# Nanobody design against a PqqD family protein from Actinomycetes

Target sequence: MPVKPTAGVTAALLDDGRLELVSSTTGTRFRCDTVGAAMWIALRQHGGDVETAARTLAGAWESDPVNIRADLDVWVDELCDAGLVGATP

Starting nanobody (VHH), numbered sequentially along the chain: QVKLEESGGGLVQAGGSLRLSCAASGRISRIRGMGWFRQTPGKERELVAAIIISNGNTHYADSVKGRFTISRDNAKSTVYLQMNSLKPEDTAVYYCAAKLKGEWNYYWGPGTQVTVSS

The two are predicted to dock like this:
């Protein structure tokens, strides 16, 4: 099931390469480092397809795709807990 | 800070089984994922199995699918790796790993040796 931003979530790429996600619905602000920024970008580029995003990142980082997929799942879980992405729609 | 401590390693014949345990202590409420890596001399650590704490989702290396099972004790911050149908190629030091909320670095245990003889 694709991972999608919840309604009202916007993303801004900061000057230092970090990413800030803001929910207008909940007021939540979530700032992530360059790794998180890359994960977000890969998810958006692939329509929220976690498997494809993980393979793309693994290629770019020359890393084990199973390991990257597990890391991405942990990070997506963090975003879900913060109300920034959903598995619902 | 979390501290991880593995147990259950040892010497076993091919075809046999072992169960590894990893107990976490410290700021365990911040753990979002746990897993097992393994390393042979001259190679980088490779992921064997991982579990996402909040939802129980699991991931396995292709080389261990169907033979190894990761699980956790809901009442304790302990994860297990059940290793069945062991092969000599599974011989390695097995490391428990944890990922905490807001951190990319893994916390590592000291490792436990698993040796599978033919």

All structures and binding effects described here were predicted by computation, and none was measured.

Design 1. K101R and Y106D, both in the binder's CDR3, sharply decreased predicted affinity relative to the starting nanobody, which remained the incumbent. K101 had rested against target E78, and Y106 had hydrogen-bonded to target N67 and D71. The variant could not be placed reliably, so its contacts were unknown, but an aspartate near target D71 may have replaced a hydrogen bond with charge repulsion.

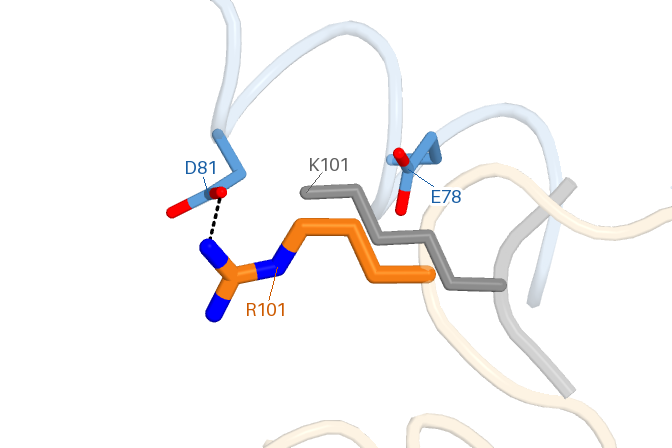
Binder K101R beside target E78 and D81, with the old side chain in gray, the new one in orange and target residues in blue. Each close-up shows one of several predicted models, with close polar atoms joined by dashes; a bond that most other predictions lack is treated as absent in the text.

Design 2. K101R paired with Y106I also scored far below the incumbent, and no dependable binding mode emerged. Isoleucine carries no charge, but it cannot reproduce the tyrosine's hydrogen bonds to target N67 and D71. Either that loss or the repeated K101R could have been responsible.

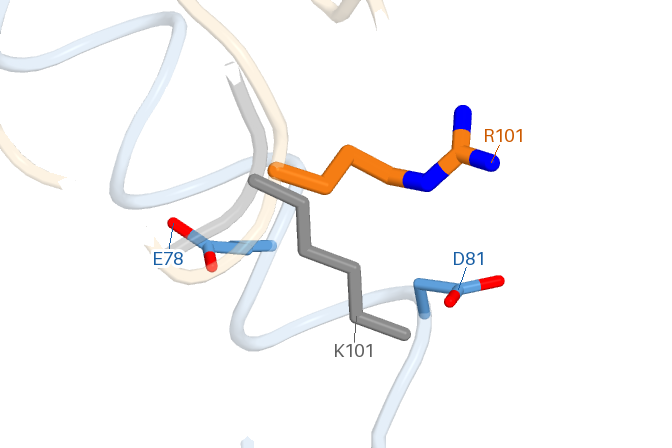
Binder K101R with target E78 and D81.

Design 3. With R32A in CDR1 and K101M, the nanobody was expected to be a much weaker binder than the incumbent. R32 had formed salt bridges with target D77 and D81, and both replaced residues had touched target E78. The new arrangement was uncertain, though removing positive charge from beside this acidic helix was a likely cost.

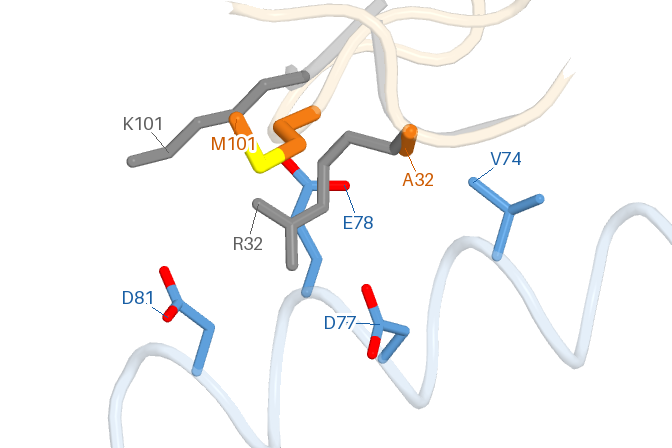
Binder R32A and K101M near target D77, E78 and D81.

Design 4. The CDR2 changes I52R and H59E lowered predicted affinity steeply. I52 had lain against target D73, V74 and D77, while H59 had contacted target R69 and A70 and hydrogen-bonded to D73. No trustworthy complex was obtained. Arginine may have fitted poorly against the nonpolar V74, and glutamate may have been repelled by D73.

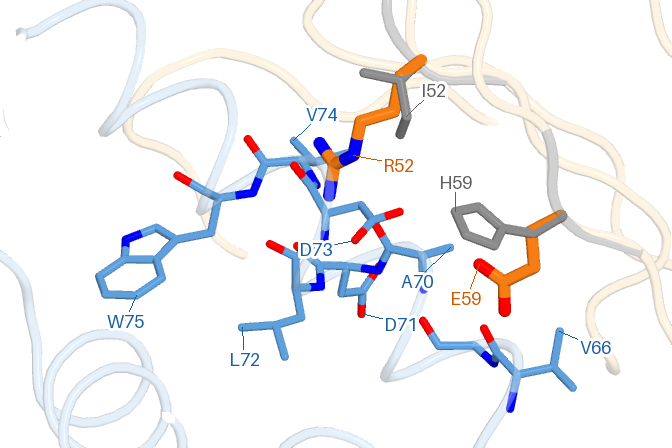
Binder I52R and H59E with target residues including A70, D73 and V74.

Design 5. Combining K99Y and G102K in CDR3 gave a design that scored far below the incumbent. K99 had made a salt bridge with target D71, and the backbone of G102 had hydrogen-bonded to target E78. Neutral tyrosine cannot keep that salt bridge, which offered one explanation, but the variant's position was unresolved and the new lysine's effect could not be separated out.

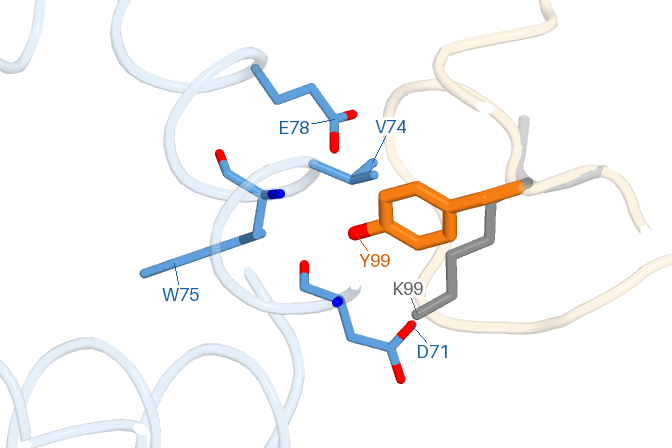
Binder K99Y near target D71, V74, W75 and E78.

Design 6. H59L and G102R increased predicted affinity, and both were carried forward in a new incumbent. L59 gave up the histidine's hydrogen bond to target D73, kept its contacts with target R69 and A70, and added V66, a suitable nonpolar partner for leucine. R102 retained the backbone hydrogen bond to target E78 and reached a target strand, lying against F30 and hydrogen-bonding to the backbone of R31. Binder K101 meanwhile lost most of its contact with E78. The added contacts presumably outweighed the losses, although neither change could be credited alone.

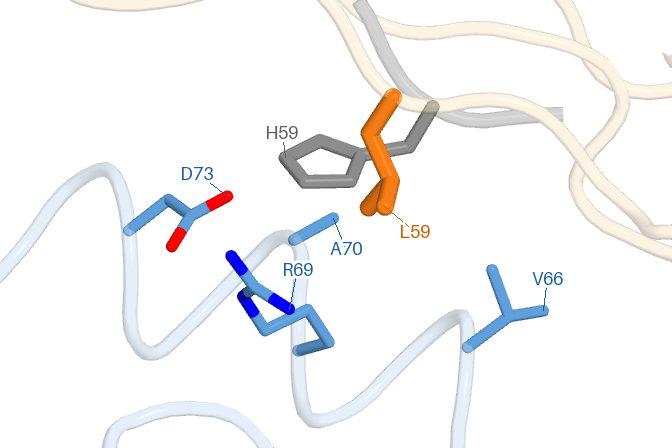
Binder H59L among target V66, R69, A70 and D73.

Design 7. After K99E and K101Y, predicted affinity fell far below that of the new incumbent. K99 had paired with target D71 and touched V74, whereas K101 had only grazed target E78. The variant had no reliable fit to inspect, but reversing the charge opposite D71 probably turned an attraction into a repulsion.

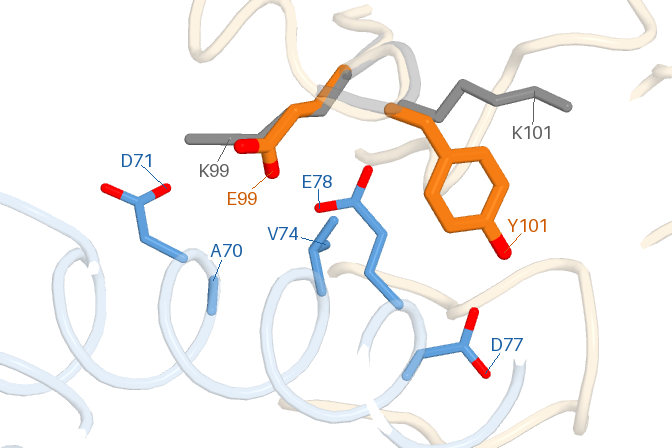
Binder K99E and K101Y with target D71, V74 and E78.

Design 8. I52P with K101R was expected to make a much weaker binder, and the model could not settle on a placement. Proline may have failed to cover target D73, V74 and D77 as I52 had, or it may have distorted the CDR2 backbone. K101R altered a residue with little target contact, yet it could not be cleared of a role.

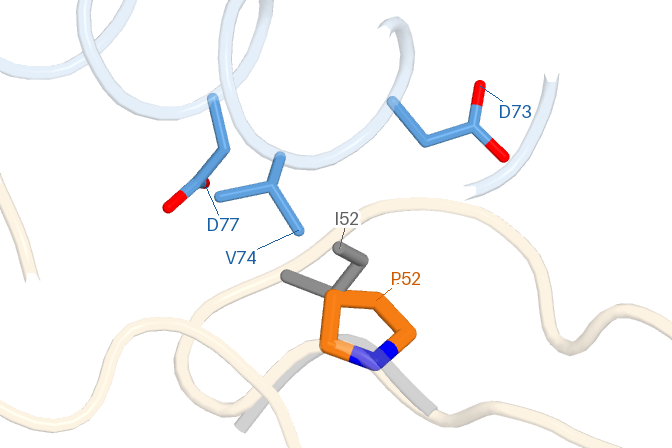
Binder I52P beside target D73, V74 and D77.

Design 9. The reversion L59H, together with K101A, scored far below the incumbent. H59 recovered its hydrogen bond to target D73 but lacked the leucine's contact with V66, and A101, like the lysine, hardly met target E78. The nanobody also shifted on the target, and R102 lost its hydrogen bond to the backbone of target R31. That rearrangement may have mattered, since the contacts at the changed positions did not readily explain so large a drop.

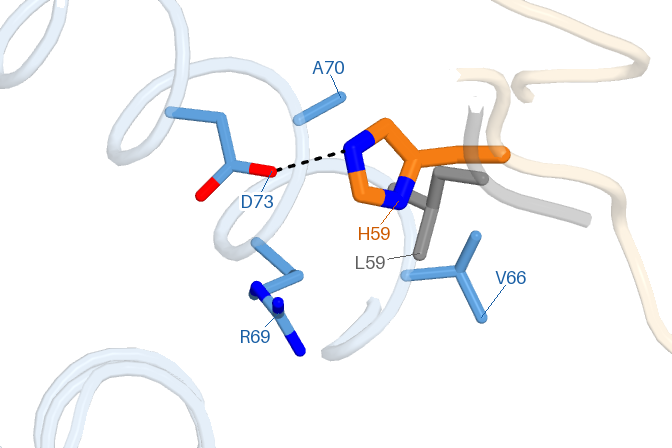
Binder L59H among target V66, R69, A70 and D73.

Design 10. R32E and S54G brought a large decrease in predicted affinity. R32 had bridged to target D77 and D81, and S54 in CDR2 had hydrogen-bonded to the same D77. The new contacts could not be established. Glutamate would face a cluster of like charges, however, and glycine has no hydroxyl to offer, so both changes plausibly worked against this acidic patch.

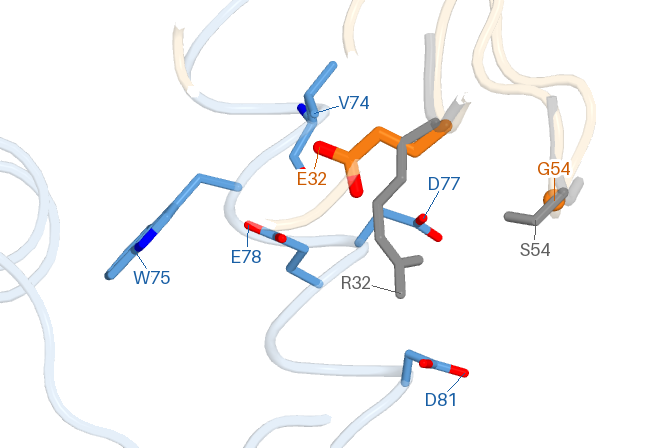
Binder R32E and S54G near target D77, E78 and D81.

Design 11. Carrying I52D and L59H, this design was expected to bind far more weakly than the incumbent. Its bound geometry was uncertain. Aspartate would put a negative charge where I52 had sat against target D73, V74 and D77, a likely mismatch, and histidine may again have forfeited the leucine's contact with target V66.

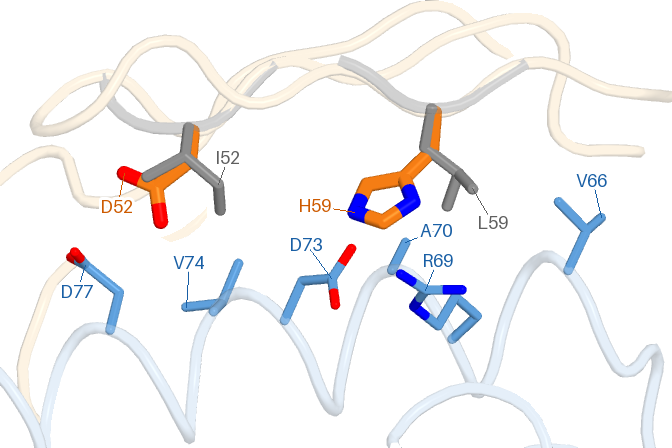
Binder L59H and I52D with target V66, A70, D73, V74 and D77.

Design 12. I52W plus Y106E scored far below the incumbent and yielded no convincing complex. Tryptophan is hydrophobic like isoleucine, but it may have been too bulky for the space against target V74 and its neighbors. Glutamate at binder position 106 could also have been repelled by target D71, which had been one of the tyrosine's hydrogen-bond partners.

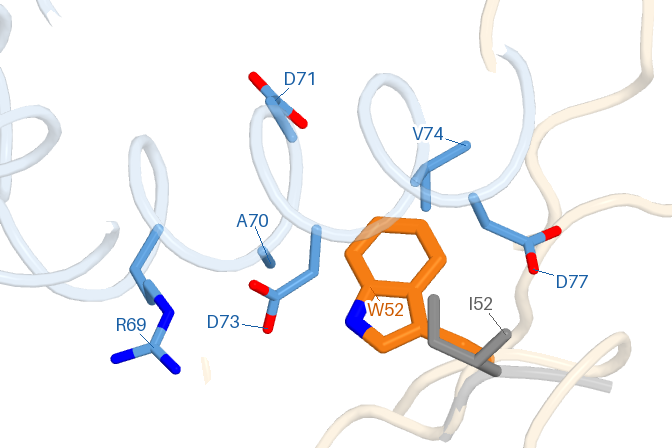
Binder I52W near target A70, D73, V74 and D77.

Design 13. With G33Q in CDR1 and S54R, the design scored above the incumbent and replaced it, keeping L59 and R102. G33 had scarcely reached target V74, whereas Q33 lay against A70 and V74 and hydrogen-bonded to the A70 backbone. R54 exchanged the serine's hydrogen bond to target D77 for a salt bridge and also contacted D81. Elsewhere, binder R102 gained a salt bridge with target E78, while binder F37 and Y106 lost their respective packing contact and hydrogen bond with target N67. Filling the space beside the helix and matching its negative charge may both have helped.

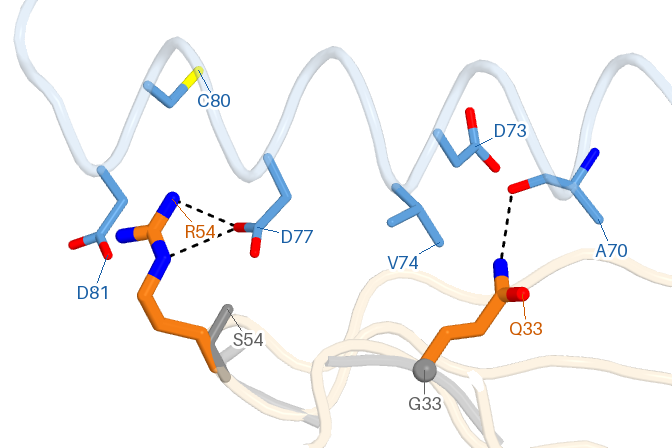
Binder S54R and G33Q with target A70, V74, D77 and D81.

Design 14. R32E and K99R greatly decreased predicted affinity relative to this incumbent. R32 had by then been forming salt bridges with target D77, E78 and D81, making charge reversal the more obvious suspect. K99R preserved the positive charge facing target D71, but without a credible structure it was unclear whether the larger side chain fitted.

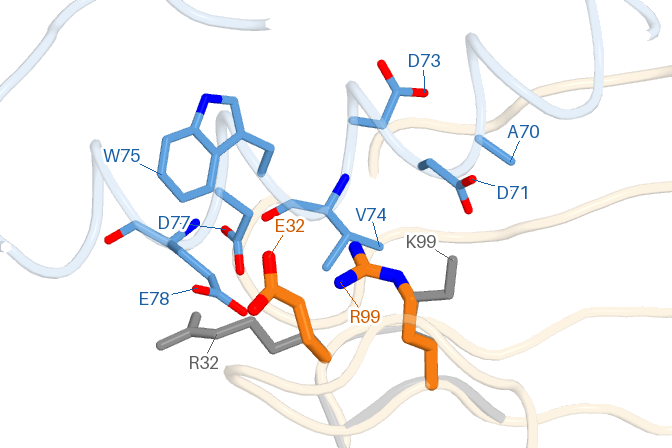
Binder R32E and K99R near target D71, V74, D77 and E78.

Design 15. R32K and L59E produced what was expected to be a much weaker binder, with no well-defined position on the target. Lysine kept the charge at position 32 but may not have spanned target D77, E78 and D81 as arginine's broad guanidinium group had. Glutamate, for its part, seemed ill suited to the leucine's place against target V66 and A70, close to D73.

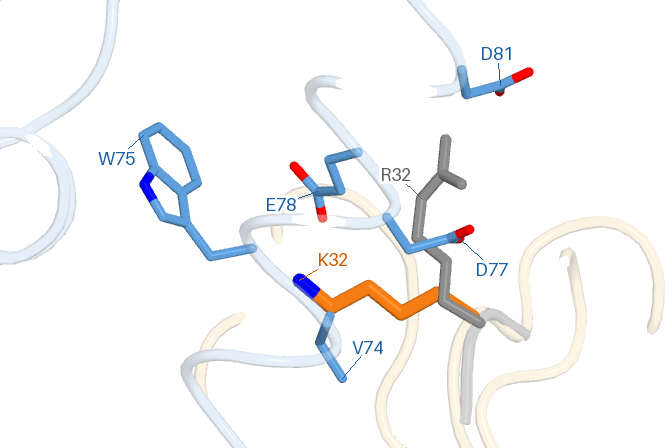
Binder R32K beside target V74, D77, E78 and D81.

Design 16. When R54N and R102L were introduced, predicted affinity dropped steeply. R54 had formed a salt bridge with target D77, and R102 with target E78. The replacements could not be located with confidence, but neither is charged. Leucine might still have touched target F30, yet its side chain could neither pair with E78 nor hydrogen-bond to the backbone of target R31.

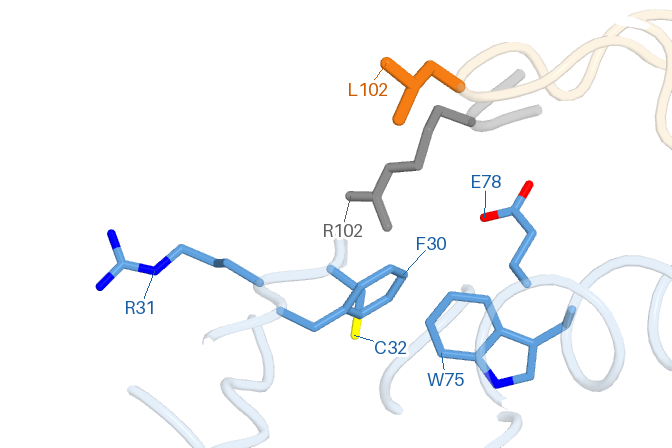
Binder R102L with target F30, R31 and E78.

Design 17. R54K alongside R102L likewise scored far below the incumbent, leaving the binding mode in doubt. Keeping a positive charge available for target D77 was therefore not enough to rescue a design with L102. This suggested that the polar contacts of R102 mattered, although lysine may also have been a poor substitute for R54.

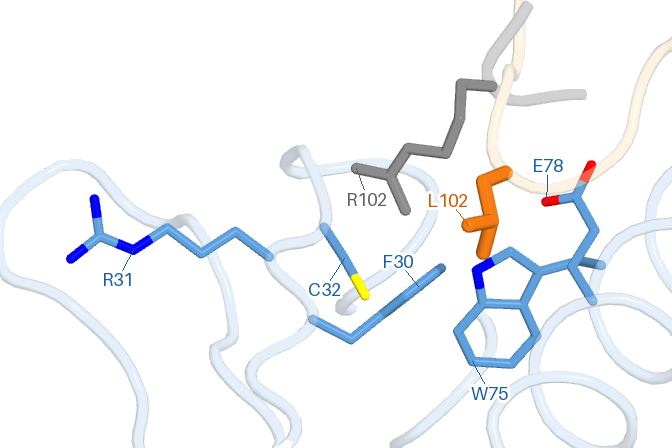
Binder R102L near target F30, R31, C32, W75 and E78.

Design 18. R54N and K99Y led to a large fall in predicted affinity, even with R102 retained. The changes removed the binder side chains that had bridged to target D77 and D71, respectively. No reliable new contacts were available, but the loss of charge pairing at separate points along the helix was a reasonable explanation.

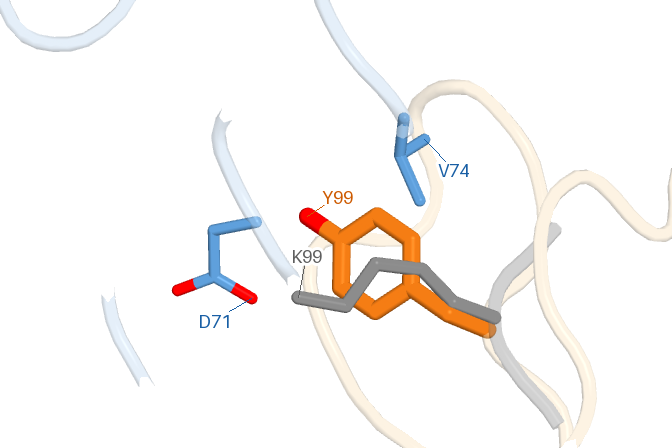
Binder K99Y beside target D71 and V74.

Design 19. With R54K and L59W, the nanobody was expected to be a far weaker binder than the incumbent, and its placement was unresolved. Tryptophan may have crowded the surface that L59 had covered at target V66, R69 and A70. Lysine may also have failed to reproduce the contacts of R54 with target D77 and D81.

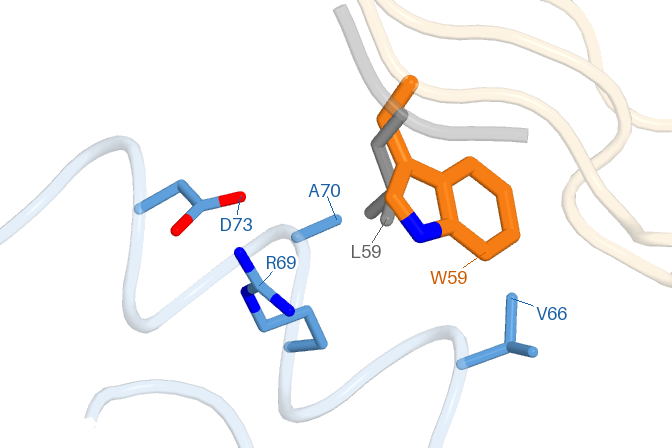
Binder L59W among target V66, R69, A70 and D73.

The best nanobody overall was design 13, which carried G33Q, S54R, H59L and G102R. It scored far above the starting nanobody, and its interface was predicted with confidence.

Final sequence: QVKLEESGGGLVQAGGSLRLSCAASGRISRIRQMGWFRQTPGKERELVAAIIIRNGNTLYADSVKGRFTISRDNAKSTVYLQMNSLKPEDTAVYYCAAKLKREWNYYWGPGTQVTVSS

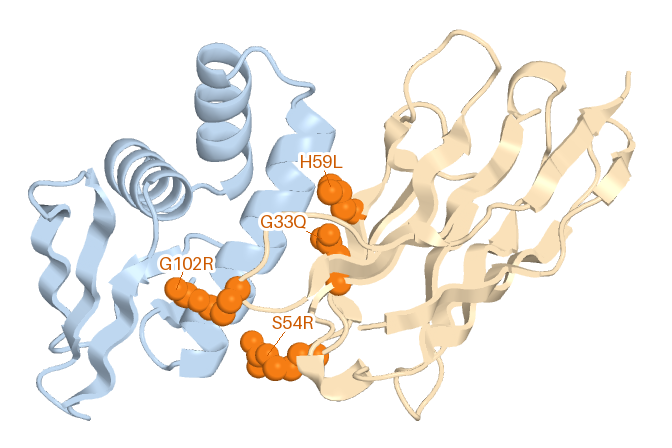
The whole final complex, with the target in pale blue, the binder in pale orange and the side chains that differ from the start as orange spheres.

The predictions favored a binder that met the target's acidic helix with positive side chains: R32 against target D77, E78 and D81, R54 against D77, K99 against D71, and R102 against E78. Arginine at 102 also had the reach to engage the target strand at F30 and R31.

Around these charges, the favored side chains were medium-sized and hydrophobic at binder position 52, over target V74, and at position 59, against target V66 and A70. Glutamine at 33 supplied both packing and a hydrogen bond to the target backbone. Binder L47 touched target V66, and binder W104 hydrogen-bonded to target D33 while lying against V35, M39 and W75, but neither was varied.

The predictions disfavored designs that put acidic residues at binder positions 32, 52, 59, 99 or 106, removed the salt-bridging side chains, or placed proline or arginine at 52 or tryptophan at 52 or 59. Even designs with swaps between lysine and arginine fared poorly. Because every design altered two positions at once, these preferences for individual residues remained inferences.